# Mutating a minibinder against peptide-methionine (R)-S-oxide reductase

The target is a bacterial peptide-methionine (R)-S-oxide reductase.

Target sequence: MVFLLMILLSLSTAQQNQTERAFSGAYLYETSHGTYLCAQCKNELFLSEDKYDSGSGWPSFRKPINPKSVYYLEDNNLPFKRYEVLCRKCDSHLGHVFNDGPPPKGLRYSVHSITLLLQN

Starting binder sequence: MSEILKKYLKLEKRINEMEELLKKGPEAITEEAVISLVQDIMDILPGQHDSAFEFYKFVKLFESDPKAQADALFYLNVIKNAARARIAAQ

The predicted pose of the binder on its target:
């Protein structure tokens, strides 16, 4: 009981404060059809049909399921401009959006597997 | 030689040079050199912004934590492999 609770607490803390290591996420190579939900609150975030292999080492999506499913904050922690992507419903950190994605929008939503739950 | 191939080859050379500096220690690395390399990675290699930012973060951490050397080298190797894939596709 205590050991399992410590593991769950550690996972929640890691989602809030740390970047998932490249090539380590459970959904990196996932190709099943379905909807990716926020692991924290089950908000619908991404569709499997918008997922693509970016070669980055993180799950990558062309767009969210709905523009209002996520929101953005300018991330000033580095001397490089980037935008954090957060769950609109529960404010969980999902990852970042970059402008190196495929056409037509050129956007890449780089999202940590641990923040997602695939619903088939 | 095409302009983009010249850029990939120059980038790979810069990556190799940075690897050697990382192996020498944090005192061998200037912030200006790291920022310049990260900017070039973002400008030249699609899909590598995340790895470039992770590389920067671990180089900064390496200034106070020797264990960060391995992580900085890991992300630099991810980026090098992406550059090599682009070179091979030319």

All structures and effects described here come from computer predictions of the binding interface, not from measurements.

## Asp50Gly

The starting design is the first incumbent. Its Asp50, in helix 3, lies against the target's Trp58 and Phe98, forms a salt bridge with Arg108 and hydrogen-bonds to Ser110. According to the prediction, Asp50Gly makes the binder far worse at holding the target.

Glycine only grazes this site. New backbone hydrogen bonds, from binder Gly47 to target Arg108 and binder His49 to target Asp100, apparently cannot replace the carboxylate.

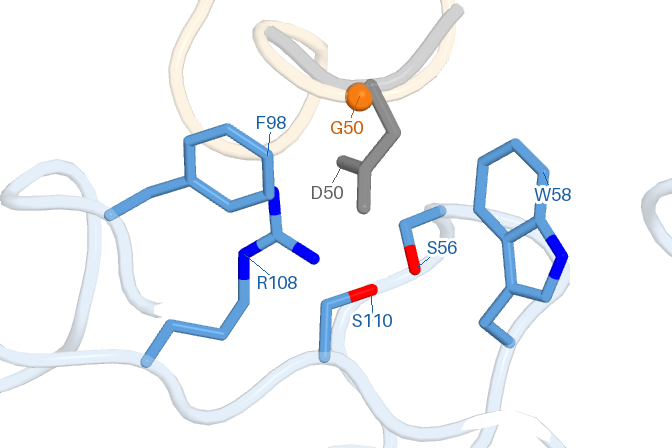
Asp50Gly near Trp58, Phe98, Arg108 and Ser110, with the old side chain in gray, the new in orange and target residues in blue. Only one of the repeated predictions is pictured each time, with dashes for its possible hydrogen bonds; the text follows the consensus of the predictions, so the two can differ.

## Glu54Pro

One turn along helix 3, Glu54 hydrogen-bonds to the target's Thr19 and rests against Trp58. Putting proline here should make binding much weaker.

The mutant cannot be placed reliably on the target. Proline lacks a backbone NH and tends to distort helices, so the damage may extend beyond the lost contacts.

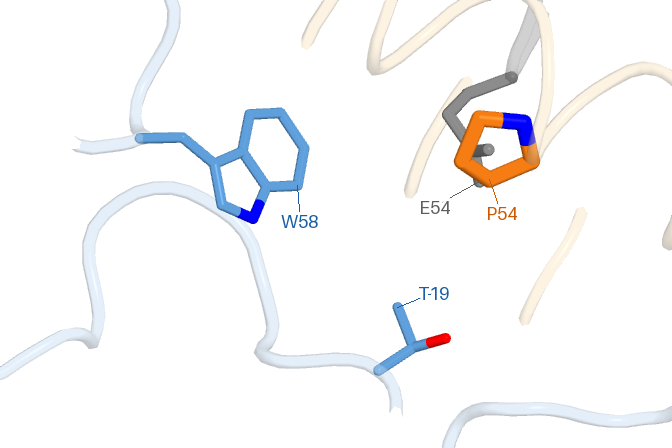
Glu54Pro beside the target's Thr19 and Trp58.

## Asp71Met

In helix 4, Asp71 forms a salt bridge with the target's Arg21. The Asp71Met mutant is probably indistinguishable from the incumbent in predicted binding, and is not kept.

Methionine lies against Arg21 instead. Arginine offers a hydrocarbon stem as well as a charged tip, so packing may compensate for the lost charge pair.

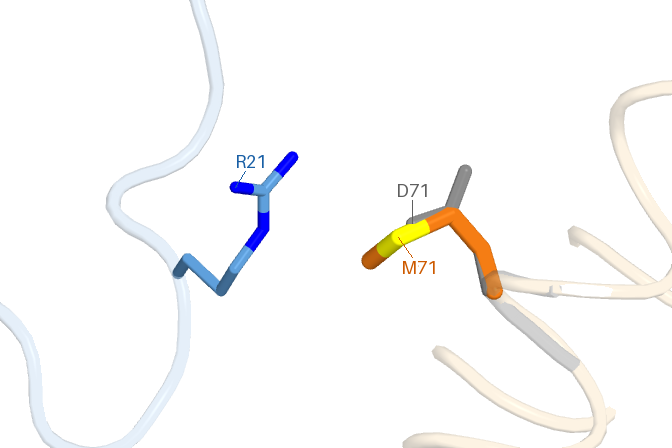
Asp71Met beside the target's Arg21.

## Phe74Ile

Phe74, also in helix 4, leans on the same target arginine. With isoleucine here, the modelled interaction loses strength against the incumbent.

Ile74 hardly reaches Arg21. A flat aromatic ring makes a good partner for arginine, and a shorter, branched side chain probably cannot supply that surface.

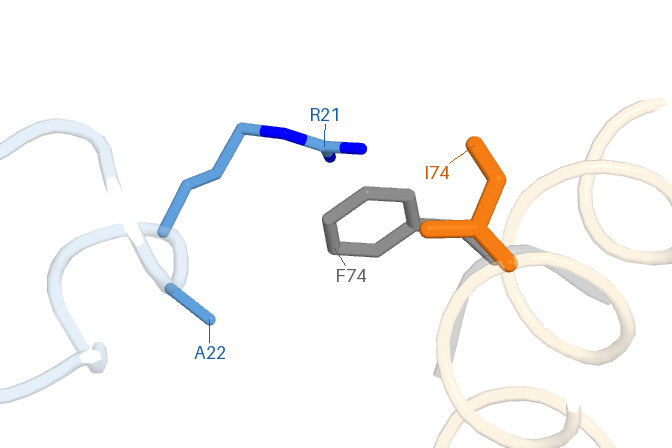
Phe74Ile near the target's Arg21 and Ala22.

## Phe74Trp + Tyr75Val

Phe74 contacts the target's Arg21, while its neighbor Tyr75 sits against the target's Ala22 and Trp58 and hydrogen-bonds to the Ala22 backbone. After both mutations, predicted affinity is far lower.

Trp74 shifts to Ala22, and Val75 makes no consistent contact, although binder Ser51 gains a hydrogen bond to the target's Ser56 backbone. Losing the tyrosine is a plausible cause, but so is losing the ring's contact with Arg21.

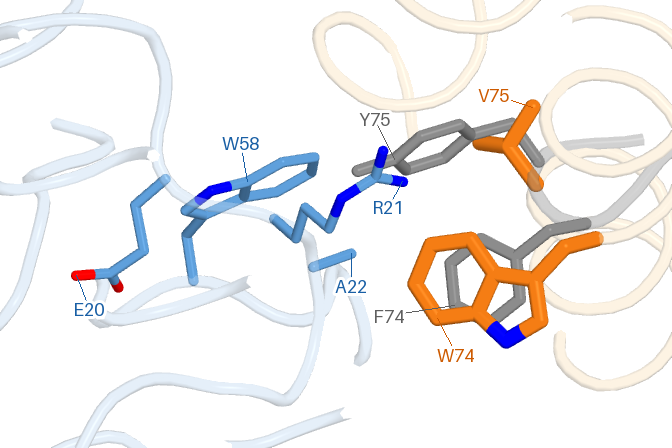
Phe74Trp + Tyr75Val near the target's Arg21, Ala22 and Trp58.

## Ser51Gln + Tyr75Phe

Ser51, in helix 3, just brushes the target's Ser56 and Trp58. Tyr75 touches Ala22 and Trp58 and bonds to the Ala22 backbone. The binder carrying both mutations is predicted to fall far short of the incumbent.

No dependable binding position emerges. Phenylalanine lacks the hydrogen-bonding hydroxyl, and glutamine may crowd the space around position 51. Either could be responsible.

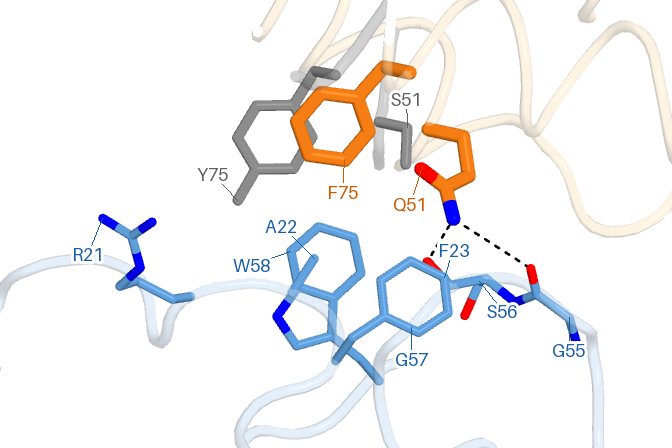
Ser51Gln + Tyr75Phe near the target's Ala22, Ser56 and Trp58.

## Asp50Leu

Asp50 pairs with the target's Arg108 and Ser110, beside Trp58 and Phe98. According to the prediction, leucine here leaves the binder far worse at holding the target.

The modelled complex is too uncertain to yield contacts. Leucine roughly shares aspartate's shape but makes neither polar bond, which suggests that filling the space is not enough.

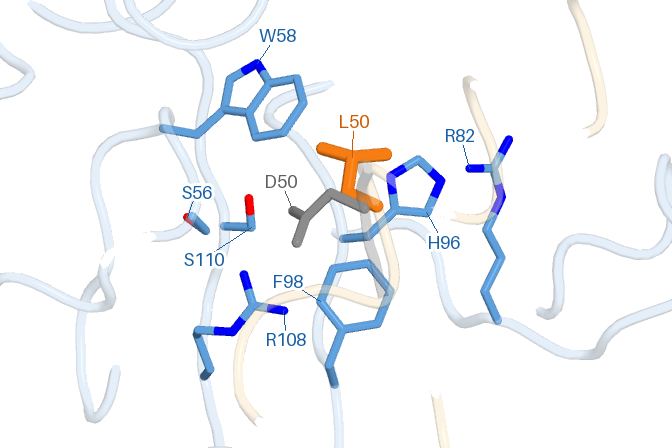
Asp50Leu among the target's Trp58, Phe98, Arg108 and Ser110.

## Ile35Leu

Ile35, in helix 2, rests on the target's loop residues Pro79 and Phe80. Swapping in leucine should make little difference to binding, and the incumbent stays.

Leu35 touches the same residues. This hydrophobic patch seems indifferent to where the side chain branches.

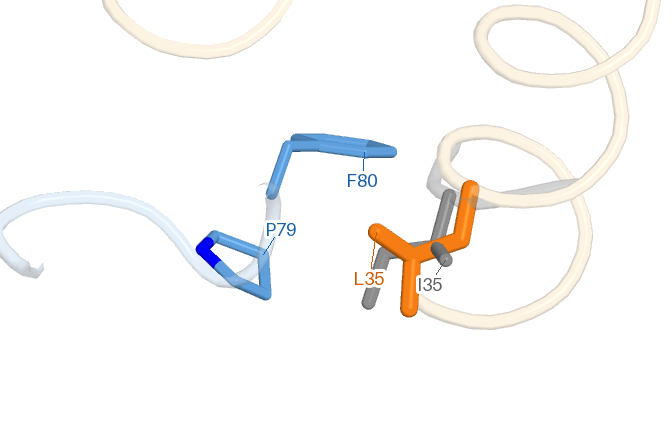
Ile35Leu against the target's Pro79 and Phe80.

## Asp50Lys

This mutation reverses the charge of Asp50, the partner of the target's Arg108 and Ser110. The mutant is probably much looser than the incumbent, going by the prediction.

Its placement on the target is unreliable. Lysine would bring positive charge toward Arg108, but the simplest explanation covering glycine, leucine and lysine is that all remove the carboxylate.

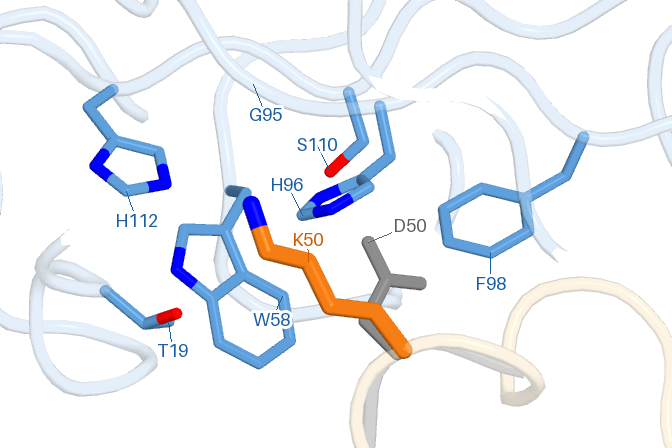
Asp50Lys near the target's Trp58, Phe98 and Ser110.

## Gly47Asn + Phe53Asn

Gly47, in the loop before helix 3, makes a backbone hydrogen bond to the target's Asp100. Phe53, within that helix, contacts the target's Leu78, Phe80, Arg82 and Phe98. With asparagine at both positions, the computed interaction gains strength, and this mutant becomes the incumbent.

Asn47 hydrogen-bonds to the target's Tyr52 and the backbone of Ser54, lies against Ser54 and Arg108, and uses its own backbone to bond with Asp100 and Arg108. Binder His49 adds a backbone hydrogen bond to Asp100. Asn53 retains only the Leu78 contact. The polar network may outweigh the lost aromatic packing, but neither mutation is tested alone.

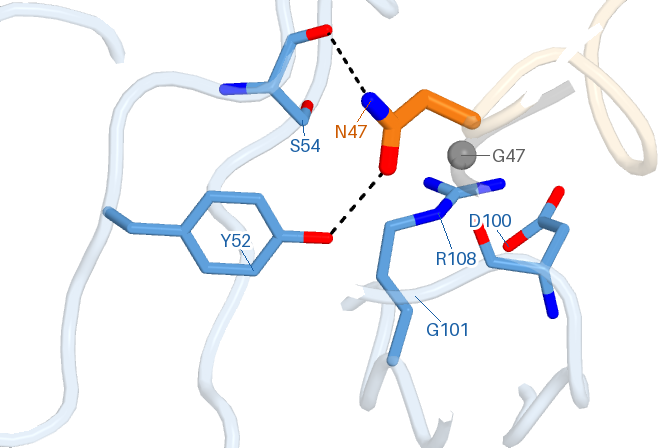
Gly47Asn near the target's Tyr52, Ser54, Asp100 and Arg108.

## His49Ser

Near the start of helix 3, His49 touches the target's Phe98 and Asp100, bonding to the latter through its backbone. After His49Ser, predicted affinity is higher, so the mutation joins both asparagines in the incumbent.

Ser49 keeps only the Phe98 contact, while binder Asn53 now also reaches the target's Arg82. A smaller side chain may let the helix settle more comfortably, though the contacts alone do not establish this.

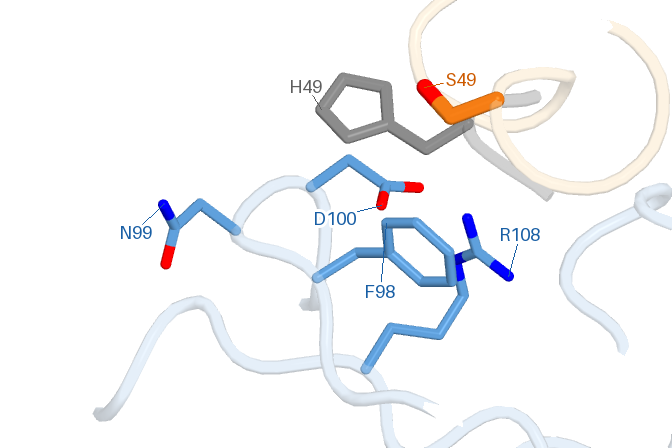
His49Ser near the target's Phe98, Asp100 and Arg108.

## Gln39Leu + Tyr56Phe

Gln39, in helix 2, lightly touches the target's Phe80. Tyr56, in helix 3, lies across Leu78, Pro79 and Phe80. In the prediction, this double mutant underperforms the incumbent by a wide margin.

The binder finds no well-defined position. Both mutations remove polar groups beside a hydrophobic loop, which might seem harmless. The contacts do not explain the result or show which mutation causes it.

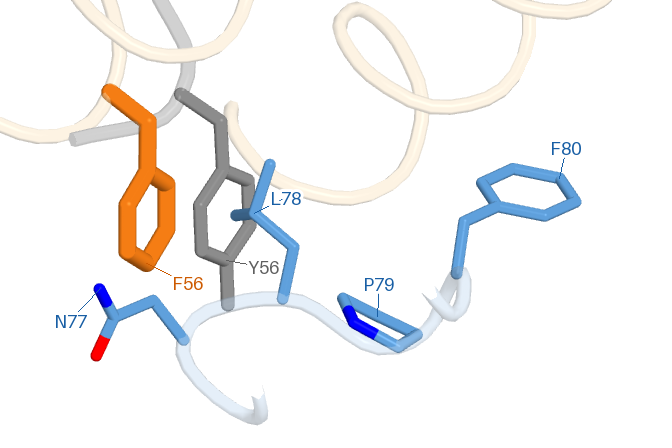
Tyr56Phe beside the target's Leu78, Pro79 and Phe80.

## Phe58Tyr

The binder's Phe58, in helix 3, has no consistent contact with the target. According to the prediction, Phe58Tyr makes the binder better at holding the target, and it is carried into the incumbent.

Tyr58 makes no lasting contact either, so the contacts leave this gain unexplained.

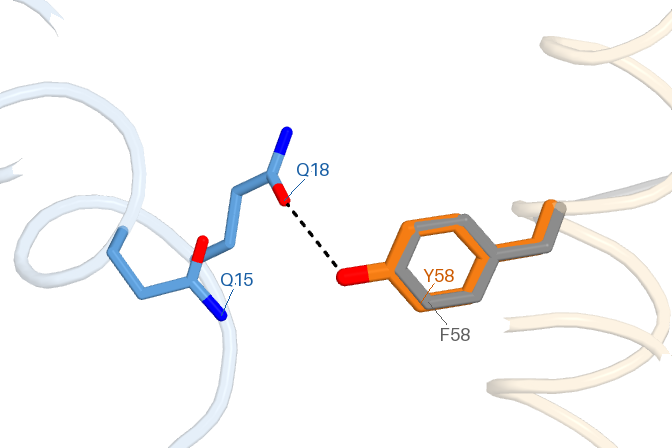
Phe58Tyr with the target's Gln15 and Gln18.

## Ile35Leu + Tyr75Asn

Ile35 meets the target's Pro79 and Phe80, while Tyr75 meets Ala22 and Trp58 and bonds to the Ala22 backbone. Adding both mutations should make binding much weaker.

No trustworthy arrangement is found. Ile35Leu alone was neutral in the starting design, so suspicion falls on Tyr75Asn. Asparagine can hydrogen-bond, but probably lacks the reach and broad face of tyrosine.

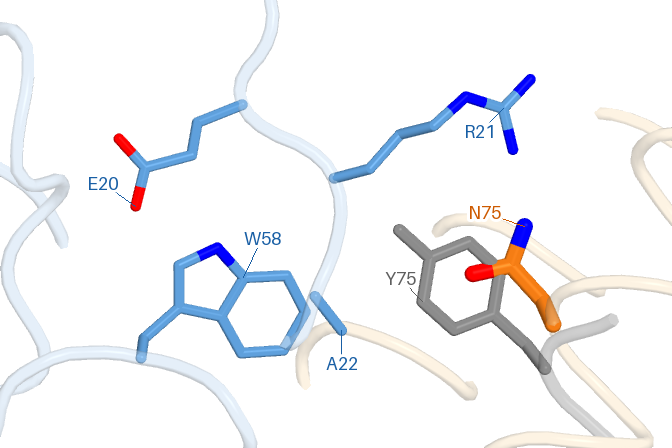
Tyr75Asn near the target's Ala22 and Trp58.

## Pro46Ile

Pro46, in the loop leading to helix 3, rests against the target's Asp100. The Pro46Ile mutant is expected to be far looser than the incumbent.

Its bound position is uncertain. Proline restricts the backbone, and may hold this loop in a shape that presents Asn47 and Asp50 to the target.

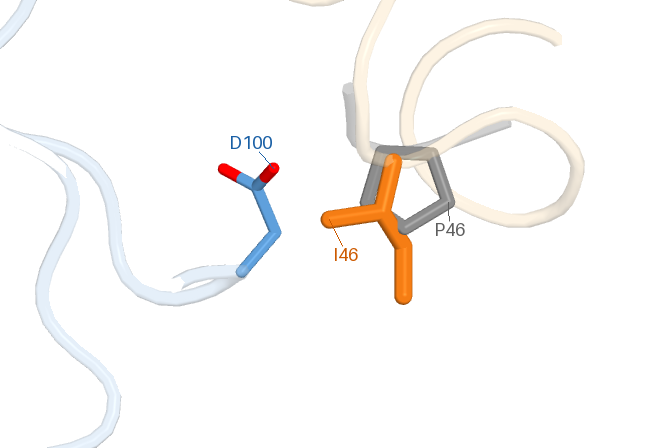
Pro46Ile near the target's Asp100, with the mutant overlaid on the earlier design's pose.

## Ser51Arg + Tyr56Phe

Ser51 skims the target's Ala22, Ser56 and Trp58, and Tyr56 covers Leu78, Pro79 and Phe80. With both mutations, the modelled interaction loses a great deal of strength against the incumbent.

The prediction settles on no reliable complex. Both mutants that enlarge Ser51 fare badly, as do both containing Tyr56Phe. Crowding at position 51 and loss of the hydroxyl at 56 are each plausible, but neither is isolated.

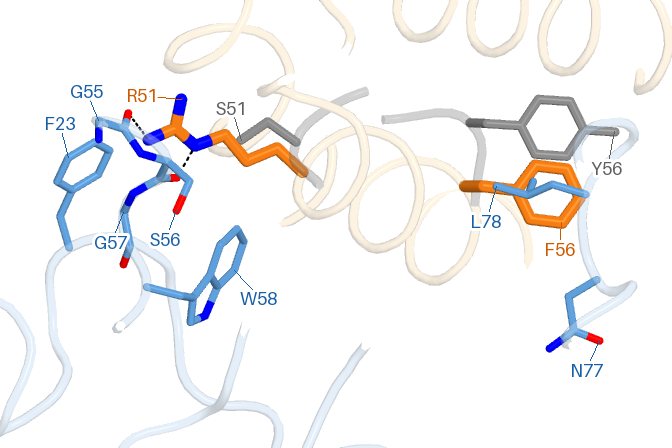
Ser51Arg + Tyr56Phe near the target's Ser56, Trp58 and Leu78.

## Phe74Leu

Phe74 still lies against the target's Arg21 in the incumbent. After Phe74Leu, computed affinity is lower, and phenylalanine stays.

Like isoleucine, leucine makes only glancing contact with Arg21. Together they suggest that hydrophobicity alone is insufficient and that the ring's shape matters.

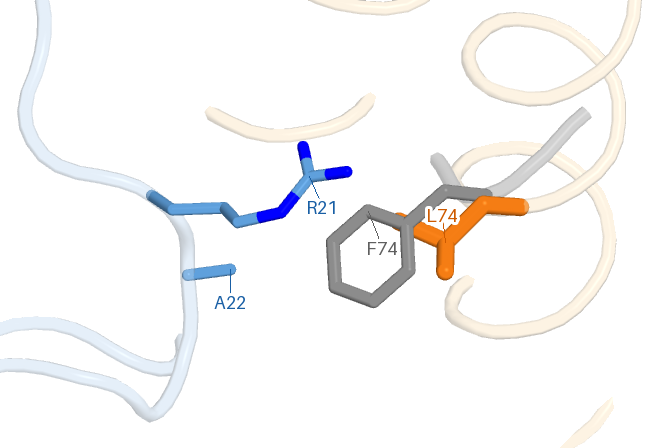
Phe74Leu near the target's Arg21 and Ala22.

## The final design

The best design carries Gly47Asn + His49Ser + Phe53Asn + Phe58Tyr. It is predicted to bind far better than the starting design, with a confidently modelled interface.

Final binder sequence: MSEILKKYLKLEKRINEMEELLKKGPEAITEEAVISLVQDIMDILPNQSDSANEFYKYVKLFESDPKAQADALFYLNVIKNAARARIAAQ

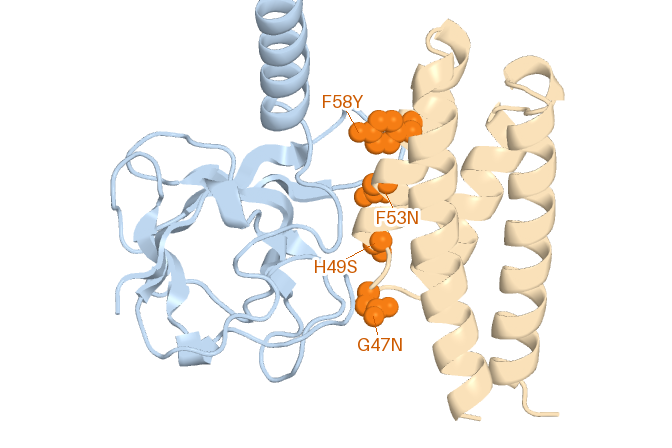
The final complex, with the target pale blue, the binder pale orange and side chains that differ from the start as orange spheres.

## What this target wants from a binder

The predictions most clearly favor aspartate at binder position 50, pairing with the target's Arg108 and Ser110 beside Trp58 and Phe98. Around it, they favor Pro46 against target Asp100, a small serine at 49 against Phe98, and asparagines at 47 and 53, supported only as a pair. In the final model, binder Asn47 and Gln48 hydrogen-bond to the target's backbone at Ser54 and Gly55, and Asn53 touches Leu78 and Arg82.

Along the target's Arg21, Ala22 and Phe23, the predictions favor the binder's aromatic Phe74 and probably Tyr75, with Val78 alongside. Position 71 accepts either aspartate or methionine.

The target's Leu78, Pro79 and Phe80 are met by largely hydrophobic side chains, including binder Ile35, Val38, Met42 and Tyr56, and leucine serves about as well at 35. Tyrosine is favored at binder position 58 for reasons that remain unclear.

The predictions argue against removing the carboxylate at 50, putting proline at 54, replacing Pro46 with isoleucine, or using aliphatic side chains at 74. Enlarging Ser51 or replacing Tyr56 or Tyr75 also looks risky, although that evidence comes only from double mutants.